Client: The target is the ribonuclease P protein component from Clostridia: MKNALKREKDFNYVFNKGKRVGCRTLTMVYAKSNELKVGFCVSKKHGKAVKRNYVKRVLRSAFHEYSKTLGDYYIAFIPKIRDTYCLKEISKDMQYLFSKENLFK

The starting design is a 78-residue minibinder: QYDEDDIVIAYLAYIAEMLDSGEIDEDKAISMLKEALRNYKNAKDWEEIIKELGLSEKQQRLMIKLLKKAIKELKKEQ

Backbone model:
């Protein structure tokens, strides 16, 4: 994924300097930057490998709906622990967080 | 409302992954742990969180060792 938040320095910047907000399905940490990058923090607490890959795909699909409309931020999403992860619900929660924090261009 | 434990879980898992890949060394990991401890003061039971990350026994012991060293270094700075 070309918008991936992968560099250790960038990840540390977000986690140490970023603003923390949450809603029903997601915790989001974000900081202003010179480009848009996103990370999806899915751990073994979310399930086995197949489940984790599914959760990551849902998060990527939801984020993609907004990526061209967002400003320059480093963003990390941490999904809450749930039995199921619905694209529609996640997308709605992402839009809520982006609107609340004024992240749209 | 966000949960600091969720964020600490994510960051500790990231540090462990970076150590395993060799992208960071132990000194860098200690520095990252120190900064996280300063920023997430309301997260509790960091050692228990590490035990729940699903790491190998060897990696779990390393992470706990580094955490304790980071805590000790922070106390000296006060």
């Amino acid at each position: 994924m070309k918008n991936a938040l992968k560099r250790e320095k960038d990840f540390n910047y977000v986690f140490n300097k970023g603003k923390r907000v949450g809603c029903r399905t997601l915790t989001m940490v974000y900081a202003k930057s010179n480009e848009l990058k996103v990370g999806f923090c899915v751990s073994k607490k979310h399930g086995k490998a197949v489940k984790r890959n599914y959760v990551k795909r849902v998060l990527r699909s939801a984020f993609h709906e907004y990526s061209k409309t967002l400003g320059d931020y480093y963003i990390a999403f941490i999904p809450k622990i749930r039995d199921t992860y619905c694209l529609k619900e996640i997308s709605k929660d992402m839009q809520y967080l982006f609107s609340k924090e004024n992240l749209f261009k | 409302q966000y949960d600091e434990d969720d964020i600490v879980i994510a960051y500790l898992a990231y540090i462990a992954e970076m150590l395993d890949s060799g992208e960071i060394d132990e000194d860098k990991a200690i520095s990252m742990l120190k900064e996280a401890l300063r920023n997430y003061k309301n997260a509790k039971d960091w050692e228990e969180i590490i035990k729940e990350l699903g790491l190998s026994e060897k990696q779990q012991r390393l992470m706990i060792k580094l955490l304790k060293k980071a805590i000790k270094e922070l106390k000296k700075e006060q």

How does it sit?

Consultant: All structures and binding outcomes here are computed, not measured. The binder's first helix lies across a hydrophobic patch, with I7 against target F15, R20, T27, V29 and I78, A10 against target F15, C41 and I78, and Y11 against target F11, N12 and F15. Its second helix meets target E8, N12 and N16, and its Y40 reaches target F15 and R20.

Client: Summarise what D3->G/E23->G/E52->L in the binder does to binding.

Consultant: Predicted binding is greatly reduced, and no reliable pose emerges. In the starting design, our baseline, loop residue D3 grazes target T27, E23 has no lasting contact, and E52 in the third helix forms a salt bridge with target K45. Leucine cannot keep that bridge, and glycines may loosen the loops, but the effects cannot be separated.

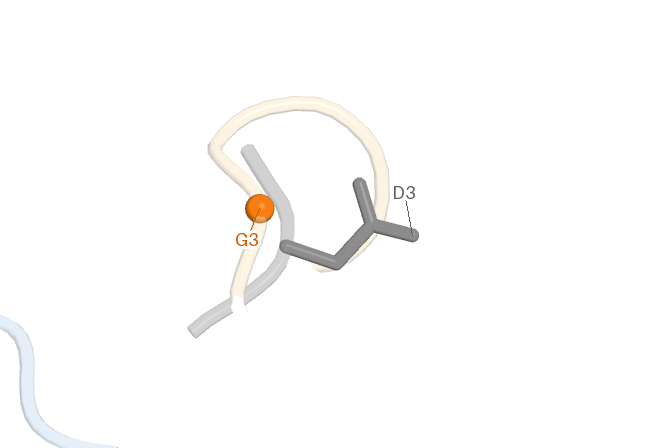
Binder D3->G has no target residue near enough to draw; close-ups show old side chains in gray, new ones in orange and target residues in blue. Only one of the repeated predictions is pictured each time, with dashes for its possible hydrogen bonds; only those that persist from model to model count as bonds in the text.

Client: Is the binder improved by Y2->E/I7->E/K28->N?

Consultant: It appears not; modelled binding worsens sharply, and the binder's placement becomes uncertain. In the baseline, Y2 rests on target R20 and V21, I7 occupies the hydrophobic patch, and K28 pairs with target E8. Burying a charge at position 7 is plausibly costly, though losing the ring or the salt bridge could also matter.

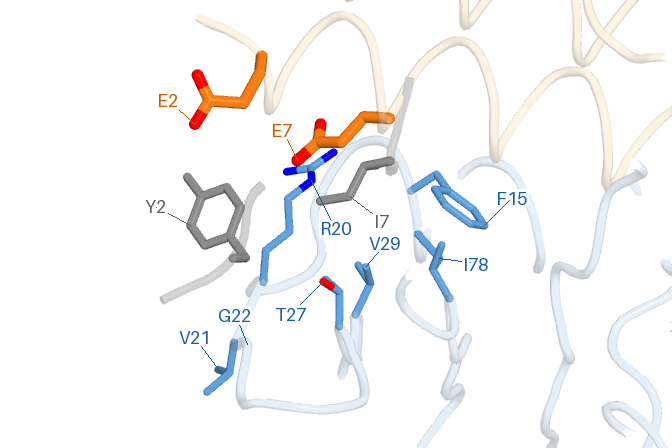
Binder I7->E and Y2->E are shown with target F15, R20, V21, T27, V29 and I78.

Client: True or false: D6->E/I7->F/L53->F would boost affinity.

Consultant: False; predicted affinity falls steeply, with no dependable pose. Baseline D6 only skims target T27, I78 and K80, as L53 does target K44. Phenylalanine may be too bulky for the closely surrounded position 7, but this mutant does not isolate it.

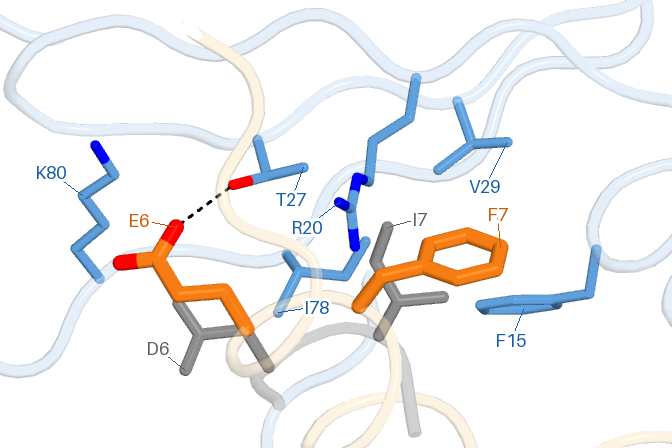
Binder I7->F and D6->E appear with target F15, R20, T27, V29, I78 and K80.

Client: State whether Q1->R is favourable or unfavourable for binding.

Consultant: Neither; it looks neutral in the prediction, so the baseline stays. Both residues hydrogen-bond backbone to backbone with target G22, and the arginine's backbone also bonds to target K80. Main-chain contacts need no particular side chain, which may explain the tolerance.

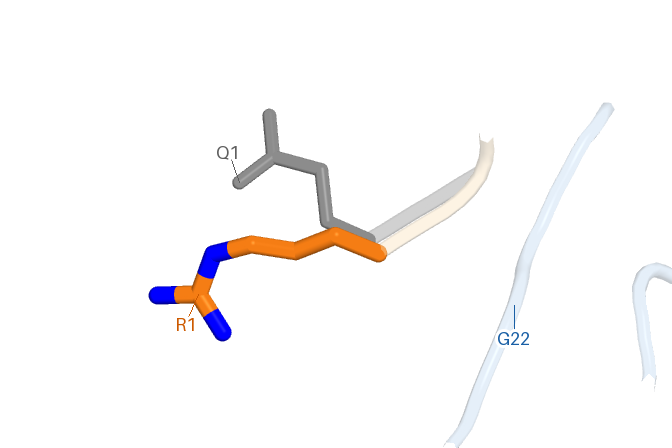
Binder Q1->R is shown beside target G22.

Client: What is the binding consequence of K28->N/M32->Q/A36->L?

Consultant: Much weaker predicted binding, without a trustworthy pose. Along the baseline's second helix, K28 pairs with target E8, M32 lies against target N12, and A36 brushes target N16. Lost charge, added polarity and extra bulk could each disturb this face.

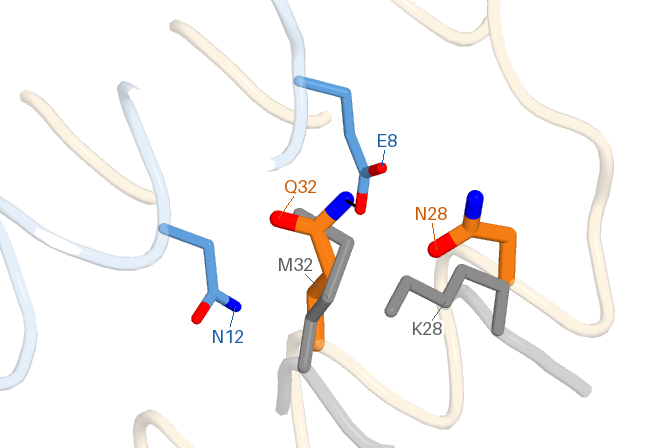
Binder M32->Q and K28->N appear with target E8 and N12.

Client: Does I24->R improve the binder?

Consultant: It appears not; computed binding hardly changes. Binder I24 leans on target E8 from a loop, whereas arginine finds no stable partner despite its complementary charge. Elsewhere, binder Q1, Y2 and K28 add contacts with target K80, T27 and E8 respectively, perhaps offsetting the loss.

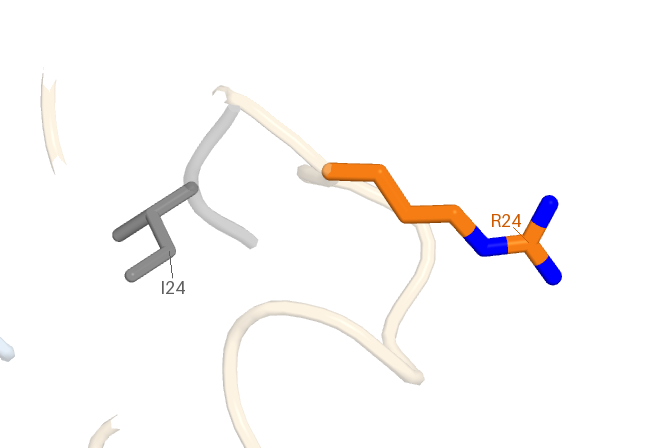
Binder I24->R is shown with the old binder laid onto the new pose and no target residue close enough to draw.

Client: True or false: N39->Q/E52->Q would raise affinity.

Consultant: False; expected affinity drops greatly, and the pose is unresolved. Baseline N39, in the second helix, hydrogen-bonds to target N16, including its backbone. Glutamine's extra length may misplace the amide, while neutralising binder E52 removes its salt bridge with target K45. Either could contribute.

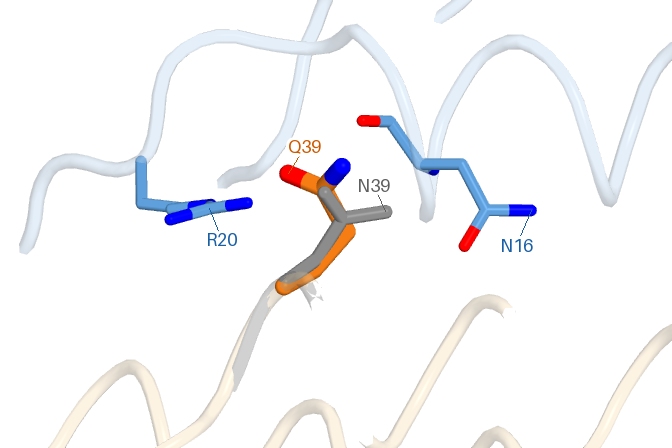
Binder N39->Q appears with target N16 and R20, with the mutant laid onto the earlier design's pose.

Client: Is L53->E favourable or unfavourable?

Consultant: Unfavourable; predicted binding is weaker, with no convincing placement. Binder L53, in the third helix, only grazes target K44, so its contacts do not explain the decline. A charge there might disturb the binder's own packing.

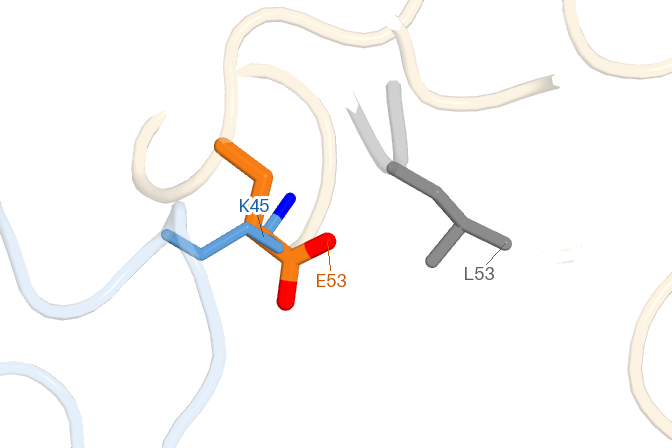
Binder L53->E appears near target K45, with the mutant laid onto the earlier design's pose.

Client: Summarise the effect of I7->V on binding.

Consultant: Greatly enhanced binding is predicted, and this mutant becomes the baseline. Valine, one carbon smaller, keeps target F15, V29 and I78 while letting go of R20 and T27. Binder Y2 now reaches target T27, and binder Y11 loses its hydrogen bond to target N16. A compact hydrophobic group seems to suit the patch, but these contacts do not explain so large a gain.

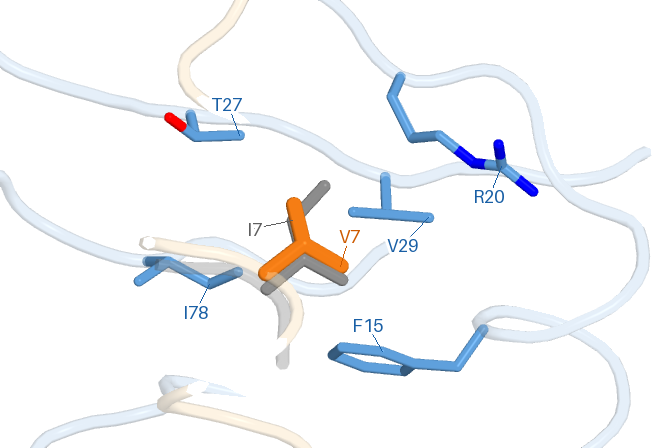
Binder I7->V is shown with target F15, R20, T27, V29 and I78.

Client: Is this binder improved by E35->D?

Consultant: It appears not; predicted binding is about the same. The shorter acid in the second helix largely withdraws from target N16, while binder Y11 regains its hydrogen bond to that residue, possibly compensating. The baseline keeps E35.

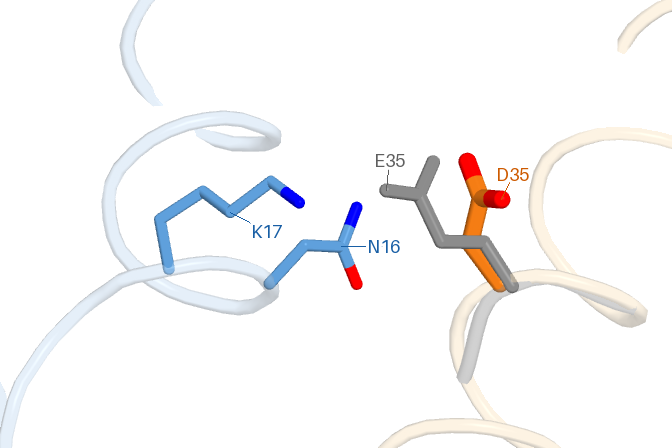
Binder E35->D appears beside target N16 and K17.

Client: True or false: Q1->M/Y11->H/N39->A would boost affinity.

Consultant: False; modelled affinity goes far down. Binder position 1 makes only glancing contact either way. Histidine keeps tyrosine's hydrogen bond to target N12 and its contact with F15, but no longer nestles against F11 or N12. Alanine touches target N16 without asparagine's hydrogen bonds, and binder E35 also loses its packing there. The losses at positions 11 and 39 seem the likeliest causes.

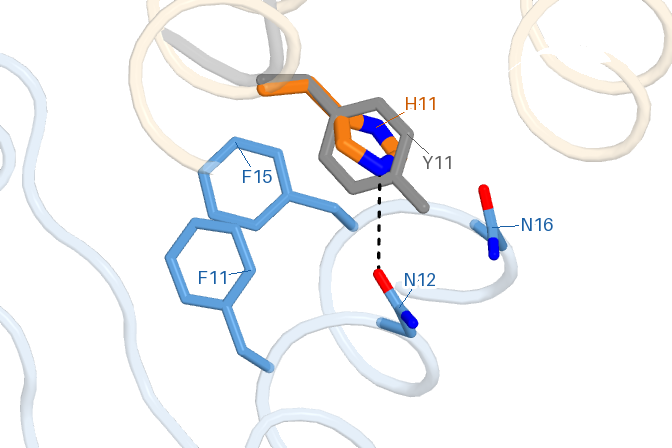
Binder Y11->H is shown with target F11, N12, F15 and N16.

Client: State whether V7->I/D45->S is favourable or unfavourable.

Consultant: Neither; it is predicted to be neutral, and the baseline keeps V7. Isoleucine recovers target R20 and T27, loop position 45 has no steady contact either way, and binder Y14 gains a hydrogen bond to the backbone of target K6. Since restoring isoleucine costs nothing evident here, valine's advantage may depend on the surrounding sequence.

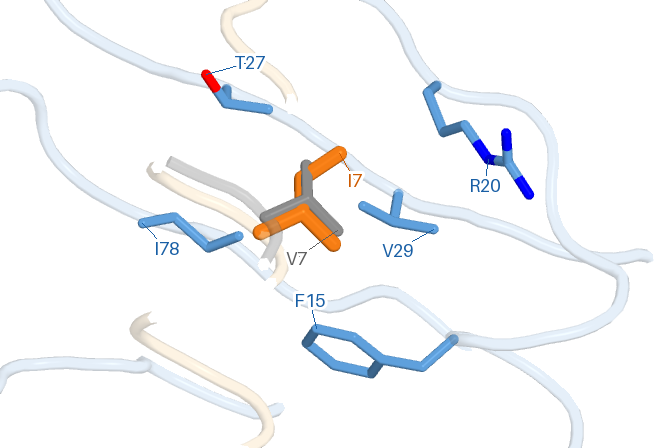
Binder V7->I appears with target F15, R20, T27, V29 and I78.

Client: Summarise the binding consequence of I9->F/L53->K.

Consultant: Strongly reduced binding is expected. Position 9, in the first helix, still lies against target K45, while position 53 trades a faint contact with target K44 for one with R20. Binder E4 and V7 also engage target R20. Meanwhile, binder Y2 loses target V21, binder A10 loses target F15, and binder N39 loses its bond to the backbone of target N16. This suggests a shift into a poorer fit, which either substitution could cause.

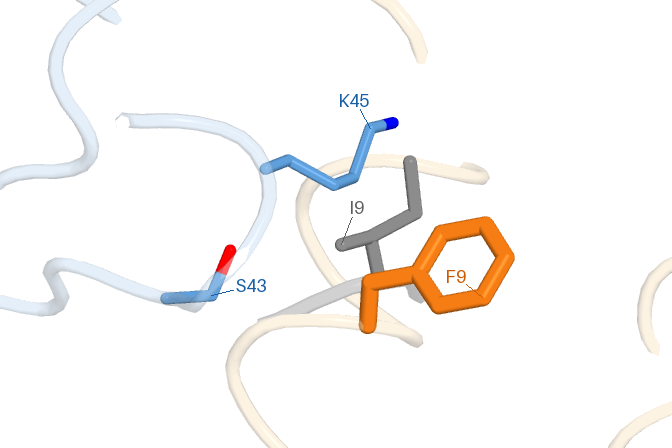
Binder I9->F is shown beside target S43 and K45.

Client: Is the binder improved by Q1->N/I9->S?

Consultant: It appears so; predicted binding improves, and both substitutions join the baseline. Asparagine restores a backbone hydrogen bond with target G22, which glutamine has come to merely brush. Serine scarcely reaches target K45, where isoleucine rests. Binder Y11 regains its bond to target N16 and binder M18 meets target E8, although binder Y2 loses target T27 and binder E52 loses its bridge to target K45. A small polar residue may sit more easily beside that lysine, but neither substitution earns the credit alone.

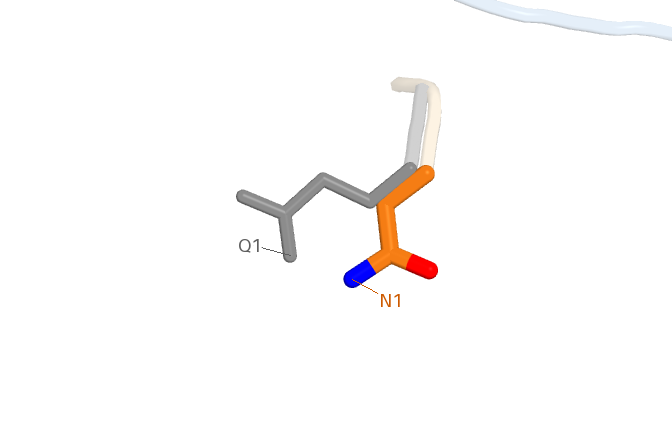
Binder Q1->N is shown with no target residue near enough to draw.

Client: True or false: N1->F/M32->A would increase affinity.

Consultant: False; computed affinity goes down. Phenylalanine only skims target G22 and C23, giving up the backbone bond, and alanine loses methionine's contact with target N12. Binder D6 and K28 lose salt bridges with target K80 and E8, and binder Y2 leaves target V21. Both ends of the interface seem to loosen.

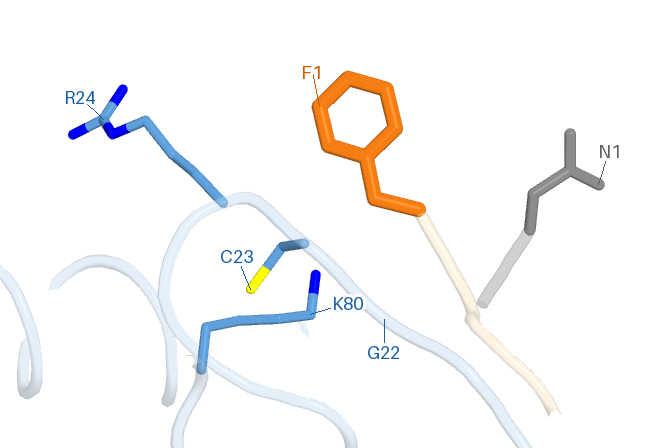
Binder N1->F appears with target G22, C23, R24 and K80, with the old binder laid onto the new pose.

Client: Is Y14->R/K28->R/K68->R favourable or unfavourable for binding?

Consultant: Favourable in the prediction, and all three enter the baseline. In the first helix, R14 keeps tyrosine's contact with target F11 and adds a hydrogen bond to the backbone of target K6. Binder R28 preserves the salt bridge with target E8, while position 68, in the fourth helix, still has no steady contact. Binder E23 now bonds to the backbone of target E8, and binder E35 to target N12. Arginine can pack with its stem and donate hydrogen bonds with its tip, which may suit this polar edge, though no substitution is isolated.

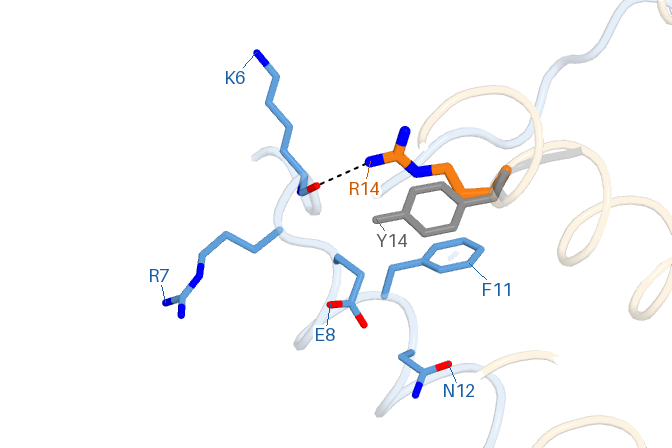
Binder Y14->R is shown with target K6, R7, E8, F11 and N12.

Client: Summarise what V7->T/R14->F does to binding.

Consultant: Predicted binding is greatly reduced, so the baseline stands. Threonine touches target F15 and R20 but loses V29 and I78, perhaps because its hydroxyl suits them poorly. Phenylalanine lies against target E8 and F11 but cannot bond to the K6 backbone. The binder's N-terminus also rearranges: D3 engages target G22, T27 and K80, while N1 and Y2 lose their hold on target G22, R20 and V21. Either substitution may be responsible.

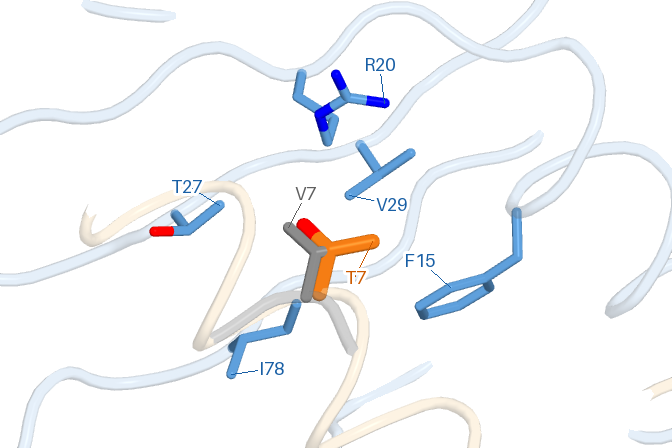
Binder V7->T appears with target F15, R20, T27, V29 and I78.

Client: Which design is best overall?

Consultant: The one carrying Q1->N/I7->V/I9->S/Y14->R/K28->R/K68->R, which has a confidently modelled interface and is predicted to bind far better than the start: NYDEDDVVSAYLARIAEMLDSGEIDEDRAISMLKEALRNYKNAKDWEEIIKELGLSEKQQRLMIKLLRKAIKELKKEQ

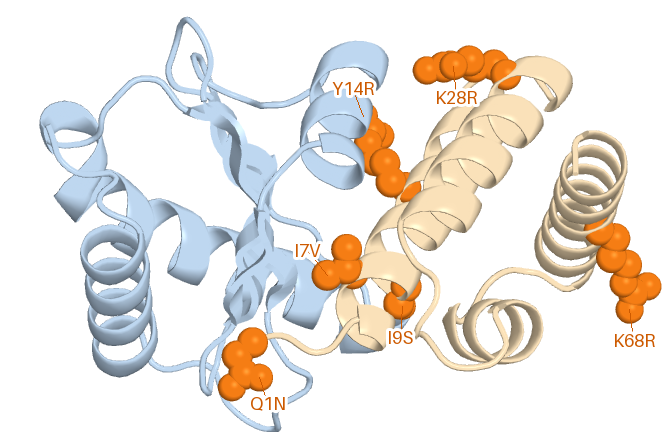
The whole final complex shows the target in pale blue and the binder in pale orange, with side chains that differ from the start as orange spheres.

Client: What does this target want from a binder?

Consultant: The predictions favour compact hydrophobic residues at binder positions 7 and 10, covering target F15, V29, C41 and I78, with the binder's aromatic Y2, Y11 and Y40 around them. Valine at 7 is the only gain traced to a single substitution, although isoleucine matches it alongside D45->S.

Around that core, they favour matched polar groups: a positive residue at 28 for target E8, an acid at 6 for target K80, and hydrogen bonds from binder Y11, E35 and N39 to target N12 or N16. Methionine at 32 covers target E8 and N12, and the binder's N-terminal backbone pairs with target G22. Serine at 9 and arginine at 14 are supported only in combination with other substitutions.

The predictions argue against glutamate at binder position 53. Less directly, since the evidence comes from combined substitutions, they also discourage charged, polar or aromatic residues at 7, extra bulk at 9, and replacing binder Y11, M32 or N39.